User: How can an antibody grip a surface where oily side chains sit among acidic ones and exposed loop backbone? The target is a bacterial CheW-like domain-containing protein.

Target sequence: MDNNALKDVFAKQQKQNVGEELHSDSEHIVQLIGFVVGTEEFAVPILNVKEIIKPIDFTRVPGTPNYVMGVFNLRGNVYPLINLRMKFGIPQTKQDKDTRYLVVNHNDEIAGFVIDKLTEAIRIDENQIDPIPDTFNEQENLLYGIAKQGDRLTTILRVDNLLKRNF

Starting antibody Fv: VH: QVQLVQSGAEVKKPGSSVKVSCKASGGTFNRGHAHWVRQAPGQGLEWMGGINPRYGITDYNQRFKGRVTITADESTSTAYMELSSLRSEDTAVYYCARSPGGSAYEYLFAYWGQGTLVTVSS VL: DIVMTQTPLSLSVTPGQPASISCRSSQSLQIGDGIYALHWYLQKPGQSPQLLIYFASKRFSGVPDRFSGSGSGTDFTLKISRVEAEDVGVYYCMQSFLLPQTFGQGTKLEIK

Co-folded model of the target and the binder:
Amino acid sequence: MDNNALKDVFAKQQKQNVGEELHSDSEHIVQLIGFVVGTEEFAVPILNVKEIIKPIDFTRVPGTPNYVMGVFNLRGNVYPLINLRMKFGIPQTKQDKDTRYLVVNHNDEIAGFVIDKLTEAIRIDENQIDPIPDTFNEQENLLYGIAKQGDRLTTILRVDNLLKRNF
Amino acid sequence: QVQLVQSGAEVKKPGSSVKVSCKASGGTFNRGHAHWVRQAPGQGLEWMGGINPRYGITDYNQRFKGRVTITADESTSTAYMELSSLRSEDTAVYYCARSPGGSAYEYLFAYWGQGTLVTVSS
Amino acid sequence: DIVMTQTPLSLSVTPGQPASISCRSSQSLQIGDGIYALHWYLQKPGQSPQLLIYFASKRFSGVPDRFSGSGSGTDFTLKISRVEAEDVGVYYCMQSFLLPQTFGQGTKLEIK
């Protein structure tokens, strides 16, 4: 199944780049926010990021999938909190000082994702994004592609699929 | 396809340190997680910690309370485990293990080294 | 830490007969619908451990189809439909639900 949602976000980003004249020579450039879950680096498009916060209290909601930790209140709005370690099958651990909630938005669907550590913004030519090998994507349909910049390898997530409700 | 070769057996005195190496060949060294698992004589298996060799991100079993340090050297495709303040109960075979690629499999020990016997005695 | 309890700790099997090893965890290992962070390893005499079964029921590459895994929640089983001489060794279950990962005590399989 083709996933055009991320391509649409990339196209919007690229249009903004040209319109701002900051990147008139870079019409293929996309920007991502990098973060760690477990021992690997992932990224999402910067336009999907609402904000990044330190962990705050949340309330468990019964009857939700195991990877839904509950809901949290962000300035009066209540959003689901998603356990990415569990969603990726990575062992759970205690949070530490680097733990963040990555709050993402796709078409007004908003959720927080627990990440182990924020890394940095990534600027890359869309043509340097490789497709996910079949062995990685067969189980989850959560991965969009692999960004390579020199020795840096970053797995780009499909934010729309991460936000899909499966209960 | 991944082959792991560990450094040779060592005899150590209590209070000293040991550093065991694990060289990977075949496959991509900086992909996936490298782990250390030990086995005392006649005993079961105990996970000590792991590292993503590309980023140097580590996880440790808190039972060792900072006595274990795991590092990796991308240029030589080698992971290391150093255990300090050795005690007689640290006598064991120390295995390195490697996950296959992919985030869901980081803690799945698919490939194992031959093991390194470390003997701690006075 | 999650405690993993194996039963039996030792068993002797006539070649060609089935064997069954049980593993129980101190808490649920469920990470998704039908997905459990429970894995099985075999350590043959004088060898390093080798992966047999992952996520409770999936056979690793090269593992014969006489090996199967099942279970859910806290209760898991490794079955060998027809034991062969090369199956001798110690079988360990391991959980990867919560750090630190922990192993069961092991089940020694011998041939009568």

Expert: It has to cover nonpolar groups without leaving polar ones buried and unpaired. Every structure and effect described here is computed by a model, not measured. Binder residues are marked heavy or light and numbered sequentially along each chain.

User: Does the variant with heavy His33→Tyr, Arg54→Glu, Ile57→Ser and Ala104→Gln lose affinity?

Expert: Yes, predicted affinity falls, so the start remains the working design. There, heavy His33 rests on target Thr39, heavy Arg54 on target Leu153, and heavy Ile57 on target Val36 and Thr39, while heavy Ala104 grazes target Phe88 and Gly89. The variant cannot be placed reliably. Lost packing may matter, but no single edit can be blamed.

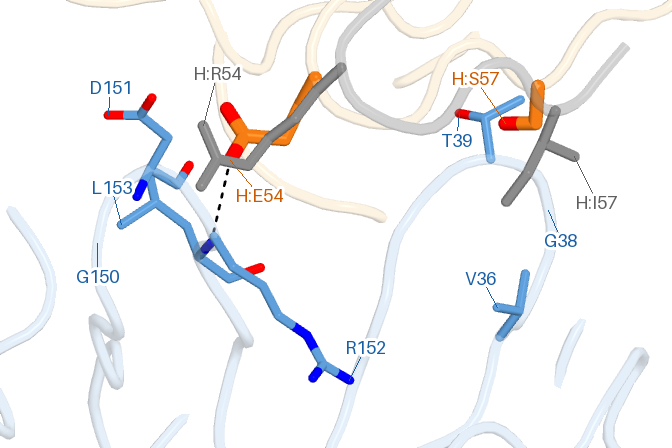
Heavy Arg54→Glu and Ile57→Ser near target Val36, Thr39 and Leu153, with old side chains gray, new ones orange and target residues blue. These views use one predicted model apiece and draw its polar contacts as dashes; some don't hold up in repeat predictions, and the text doesn't count them.

User: Estimate whether heavy Glu106→Lys improves, impairs or maintains binding.

Expert: It is predicted to impair binding. Heavy Glu106, in CDR-H3, lies near the like charge of target Glu40, so reversing its charge looks attractive. Yet the lysine variant has no dependable modelled position, and the contacts do not explain the loss.

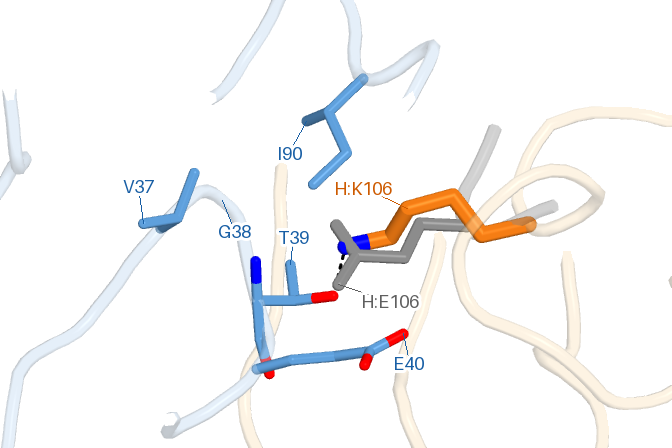
Heavy Glu106→Lys beside target Thr39, Glu40 and Ile90.

User: Were the binder to carry heavy Tyr107→Asp, how would it fare?

Expert: Likely worse than the working design. The tyrosine lies against target Ile90 and Pro91. Where aspartate would sit is uncertain, but a short, charged side chain probably covers that nonpolar patch poorly.

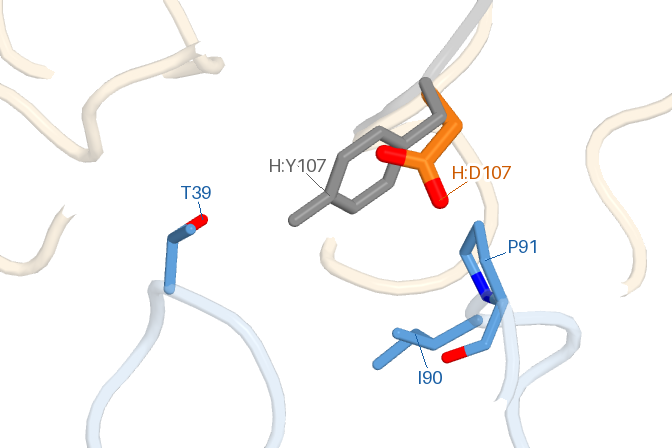
Heavy Tyr107→Asp, overlaid on the earlier design's pose, near target Ile90 and Pro91.

User: Do heavy Arg31→Val and Ser103→Glu reduce affinity?

Expert: Yes, computed affinity decreases. Heavy Arg31 in CDR-H1 contacts target Phe136, and heavy Ser103 in CDR-H3 contacts target Phe42. The new contacts are unresolved. A carboxylate may be unwelcome near that ring and target Glu40, though either edit could be responsible.

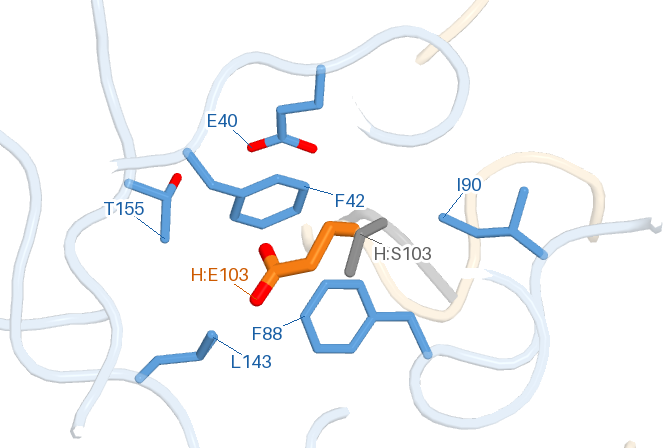
Heavy Ser103→Glu among target Glu40, Phe42, Phe88 and Leu143.

User: Would heavy Gly32→Lys, Ile57→Leu, Gly101→Tyr and Tyr107→Thr make the binder better?

Expert: Probably not; it looks worse. Heavy Gly32 has no stable target contact, and heavy Gly101 only brushes target Phe136. No trustworthy arrangement emerges for the variant. Replacing glycines may strain the loops, while the other edits may disturb packing around target Val36 and Pro91.

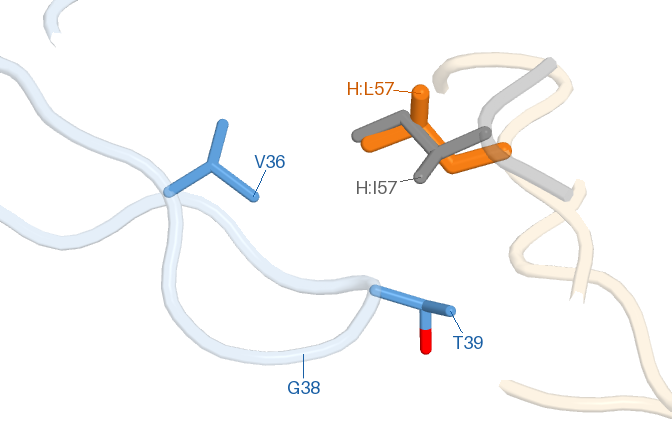
Heavy Ile57→Leu beside target Val36, Gly38 and Thr39.

User: Does the light Phe97→Gln variant lose affinity?

Expert: Yes, a loss is predicted. In CDR-L3, light Phe97 leans on target Met86 and forms a backbone-to-backbone hydrogen bond with target Gln92. Glutamine could keep that bond in principle, so losing the ring against methionine is the likelier cause, although the variant's placement is uncertain.

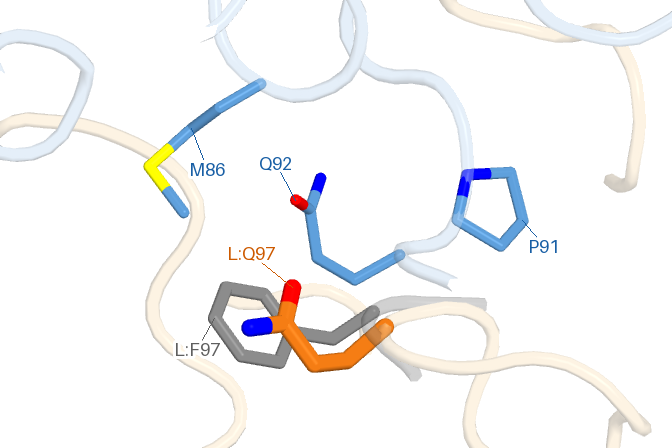
Light Phe97→Gln near target Met86, Pro91 and Gln92.

User: Estimate the effect on binding of heavy Arg31→Val, Asn52→Tyr, Tyr55→Asn and Gly101→Met.

Expert: They are expected to impair it. In CDR-H2, heavy Asn52 hydrogen-bonds to the backbone of target Thr39, and heavy Tyr55 to that of target Leu153. The other two positions lie by target Phe136. Without a reliable structure for the variant, the four effects cannot be separated.

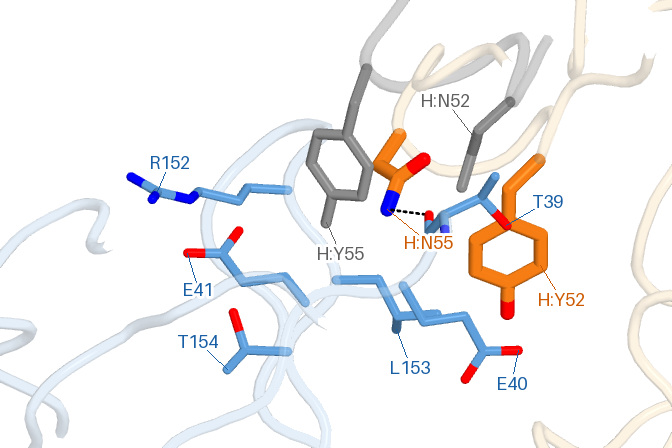
Heavy Tyr55→Asn and Asn52→Tyr near target Thr39, Glu40 and Leu153.

User: With heavy Ser103→Leu and light Leu98→Tyr, how would the binder fare?

Expert: Likely far better, and this becomes the working design. Where serine met only target Phe42, heavy Leu103 reaches target Phe42, Phe88 and Leu143, a hydrophobic cluster suited to an aliphatic side chain. Light Tyr98 keeps the contact with target Gln92, takes over target Thr93 from light Leu99, and hydrogen-bonds to the backbone of target Lys94. Both edits plausibly contribute.

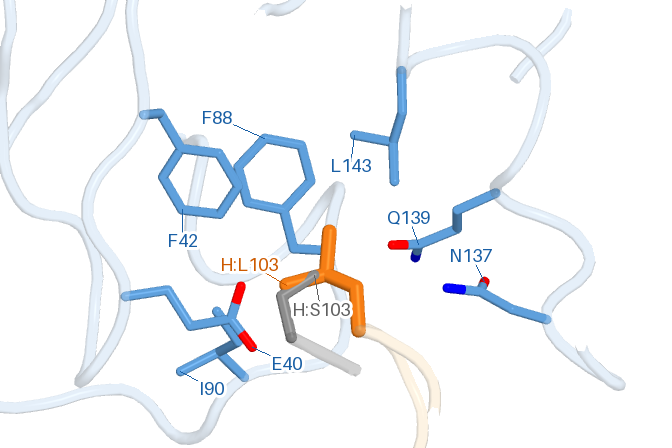
Heavy Ser103→Leu among target Phe42, Phe88 and Leu143.

User: Do heavy Tyr105→Phe and light Tyr98→Leu reduce affinity?

Expert: Yes, modelled affinity decreases. Either ring at heavy position 105 touches target Asn137. Light Leu98, however, keeps only target Gln92, giving up target Thr93 and the hydrogen bond to target Lys94. That points toward the light edit, though this trial does not isolate it.

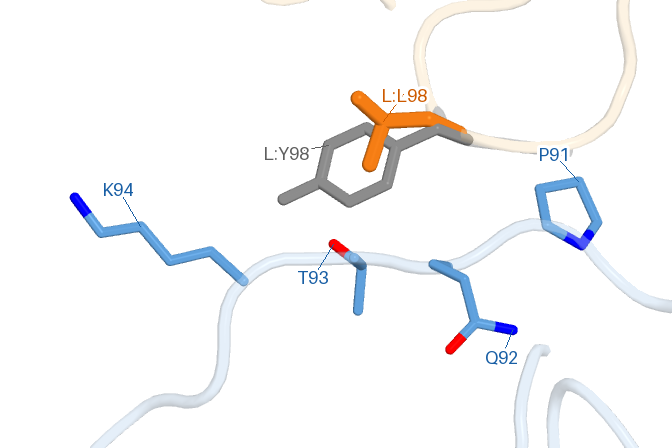
Light Tyr98→Leu beside target Gln92, Thr93 and Lys94.

User: Would heavy Leu103→Gln with light Ser96→Phe make the binder better?

Expert: Probably not; it looks far worse. Heavy Leu103 occupies the hydrophobic cluster, while light Ser96 just skims target Pro91. The new geometry is unclear, but burying a polar amide could be costly, and the phenyl ring could crowd its neighbours.

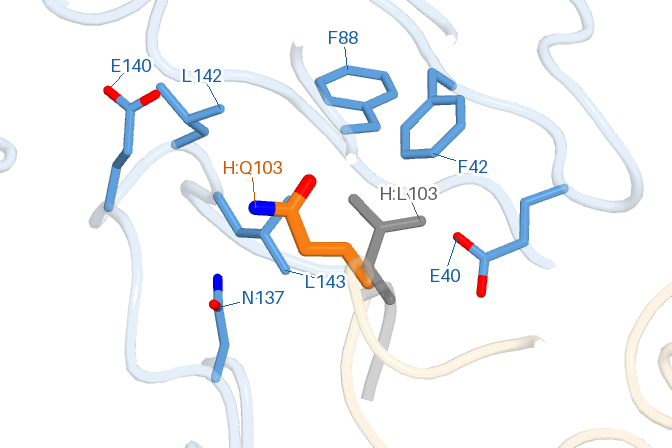
Heavy Leu103→Gln near target Phe42, Phe88 and Leu143.

User: Does the heavy Ile57→Val variant lose affinity?

Expert: Yes, and the predicted loss is large. Heavy Ile57 in CDR-H2 nestles against target Val36 and Thr39, whereas the valine variant finds no convincing placement. Valine is only one carbon smaller, which suggests an exacting fit, though the contacts alone do not explain so steep a drop.

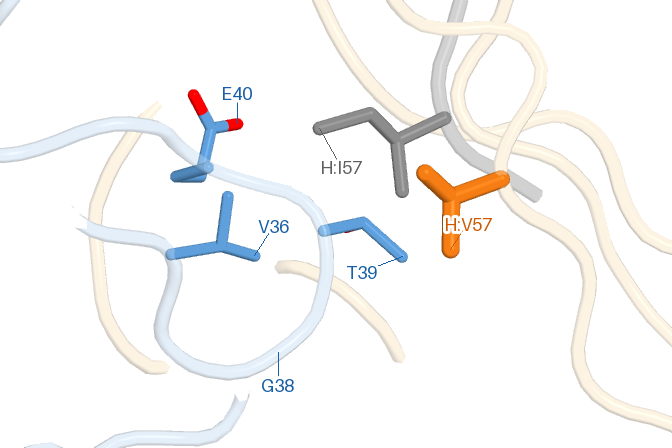
Heavy Ile57→Val beside target Val36 and Thr39.

User: Estimate how heavy Arg31→Leu, Asp59→Tyr and Leu103→Gln, with light Gln30→Thr, affect binding.

Expert: They are predicted to impair it severely. Heavy Arg31 now only grazes target Ile146 and Leu153, heavy Asp59 brushes target Thr39, and light Gln30 rests on target Asn66. The replacements' contacts are unknown. Removing heavy Leu103 from the hydrophobic cluster is again a suspect, but again it has company.

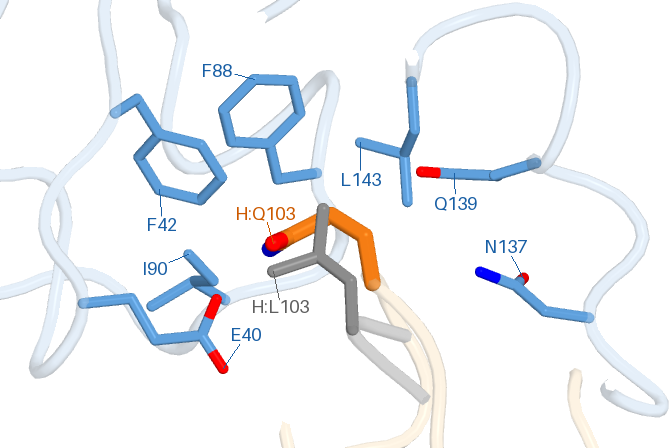
Heavy Leu103→Gln among target Phe42, Phe88, Ile90 and Leu143.

User: Were it to carry heavy Ile57→Tyr and light Ser96→Leu, how would it fare?

Expert: Likely far worse than the working design. Both edits add bulk, the first where isoleucine fits against target Val36 and Thr39, the second beside target Pro91. Crowding is plausible, but there is no dependable model of this complex to show it.

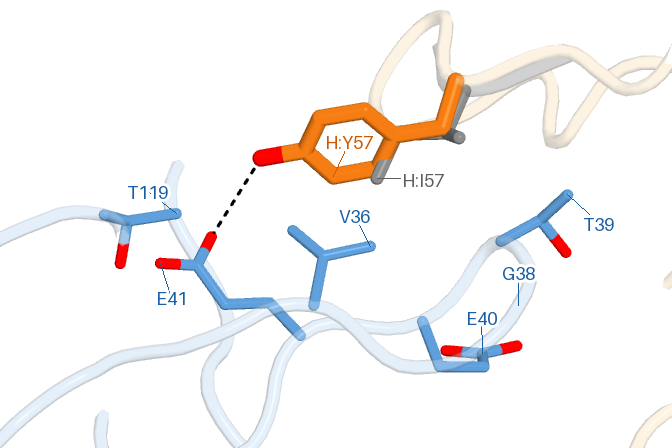
Heavy Ile57→Tyr near target Val36, Gly38 and Thr39.

User: Does heavy Tyr55→Asn alone reduce affinity?

Expert: No, predicted affinity rises greatly, and the edit joins the working design. The tyrosine lay across target Glu40, Glu41 and Leu153, bonding to the leucine's backbone. Asparagine instead hydrogen-bonds to the backbone of target Thr39. Heavy His33 loses its packing on that threonine, but target Glu40 gains hydrogen bonds from heavy His33 and Asn52 and a salt bridge with heavy Arg54.

Removing the ring seems to let polar partners gather around the carboxylate. The same edit appeared in an earlier, poorer combination, where its companions or the different background may have masked its value.

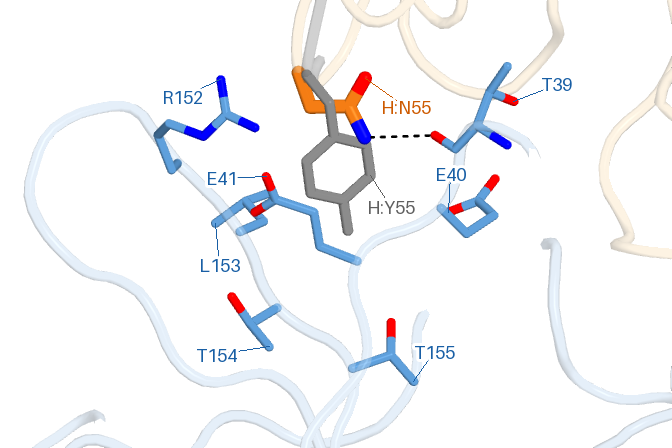
Heavy Tyr55→Asn beside target Thr39, Glu40, Glu41 and Leu153.

User: Would heavy His33→Ile, Leu103→Ile and Ala104→Pro, with light Gln101→Leu, make the binder better?

Expert: Probably, yes, and all four are carried forward. Heavy Ile33 rests against target Thr39, replacing histidine's hydrogen bonds to target Thr39 and Glu40. Heavy Ile103 contacts target Phe88, where leucine also reached target Glu40, Phe42 and Gln139. Heavy Pro104, lacking a backbone NH, trades alanine's backbone hydrogen bond with target Phe88 for contact with target Gln139. Light Leu101 meets target Pro91, whereas glutamine had no steady partner.

New nonpolar contact and a stiffer CDR-H3 may outweigh the lost bonds, but the credit belongs to the group.

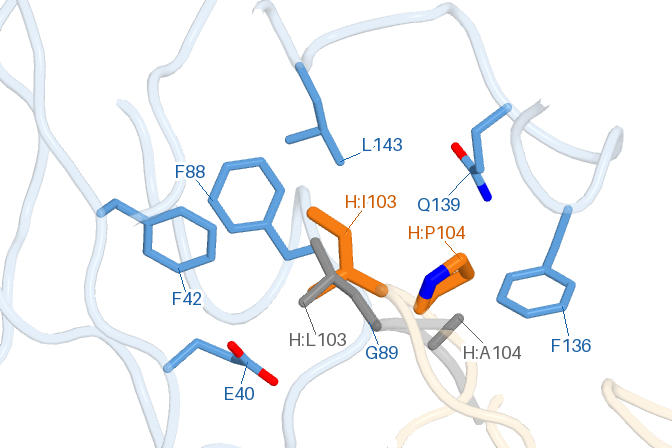
Heavy Leu103→Ile and Ala104→Pro near target Phe42, Phe88 and Gln139.

User: Does the light Phe97→Tyr variant lose affinity?

Expert: No, predicted affinity is about the same, and the working design keeps phenylalanine. Both residues lie against target Met86 and Gln92 and make the backbone bond to the latter. Heavy Ile103 also picks up target Leu143, without evident benefit. Set beside the glutamine trial, this suggests that the ring matters and the hydroxyl is merely tolerated.

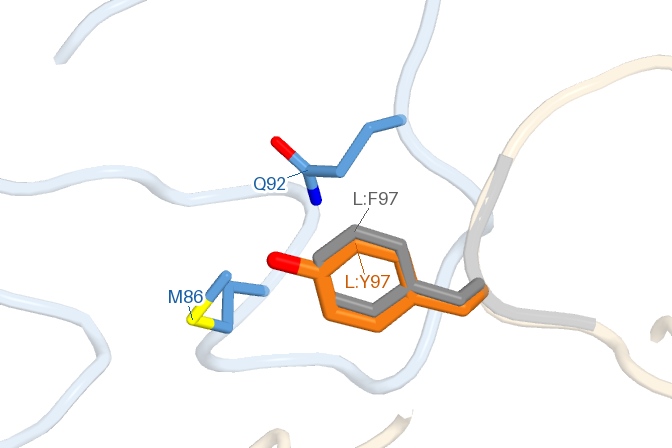
Light Phe97→Tyr beside target Met86 and Gln92.

User: Which design ranks highest overall?

Expert: The one combining heavy His33→Ile, Tyr55→Asn, Ser103→Ile and Ala104→Pro with light Leu98→Tyr and Gln101→Leu. It is predicted to bind far better than the start, with a confidently modelled interface.

Its sequence: VH: QVQLVQSGAEVKKPGSSVKVSCKASGGTFNRGIAHWVRQAPGQGLEWMGGINPRNGITDYNQRFKGRVTITADESTSTAYMELSSLRSEDTAVYYCARSPGGIPYEYLFAYWGQGTLVTVSS VL: DIVMTQTPLSLSVTPGQPASISCRSSQSLQIGDGIYALHWYLQKPGQSPQLLIYFASKRFSGVPDRFSGSGSGTDFTLKISRVEAEDVGVYYCMQSFYLPLTFGQGTKLEIK

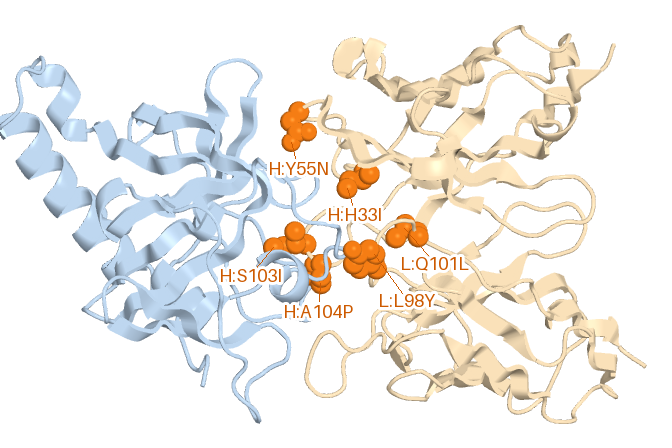
The whole final complex, with the target pale blue, the binder pale orange and side chains that differ from the start as orange spheres.

User: What does this target want from a binder?

Expert: Around target Thr39 and Glu40, the predictions favor compact hydrogen bonders and a positive charge, supplied by heavy Asn52, Asn55 and Arg54, with heavy Ile57 fitted against target Val36. Near target Phe88 they favor an aliphatic side chain at heavy position 103, though it is never varied alone, and on target Pro91 the ring of heavy Tyr107. In the light chain, they favor an aromatic at position 97 against target Met86, light Tyr98 reaching the backbone of target Lys94, and backbone bonds from light Phe97 and Leu99 to target Gln92.

The edits most clearly disfavored are heavy Ile57→Val, Tyr107→Asp and Glu106→Lys, and light Phe97→Gln. Tyrosine at heavy position 55 is also best avoided. Glutamate or glutamine at heavy position 103 and bulk at light position 96 look risky, on the weaker evidence of combined edits.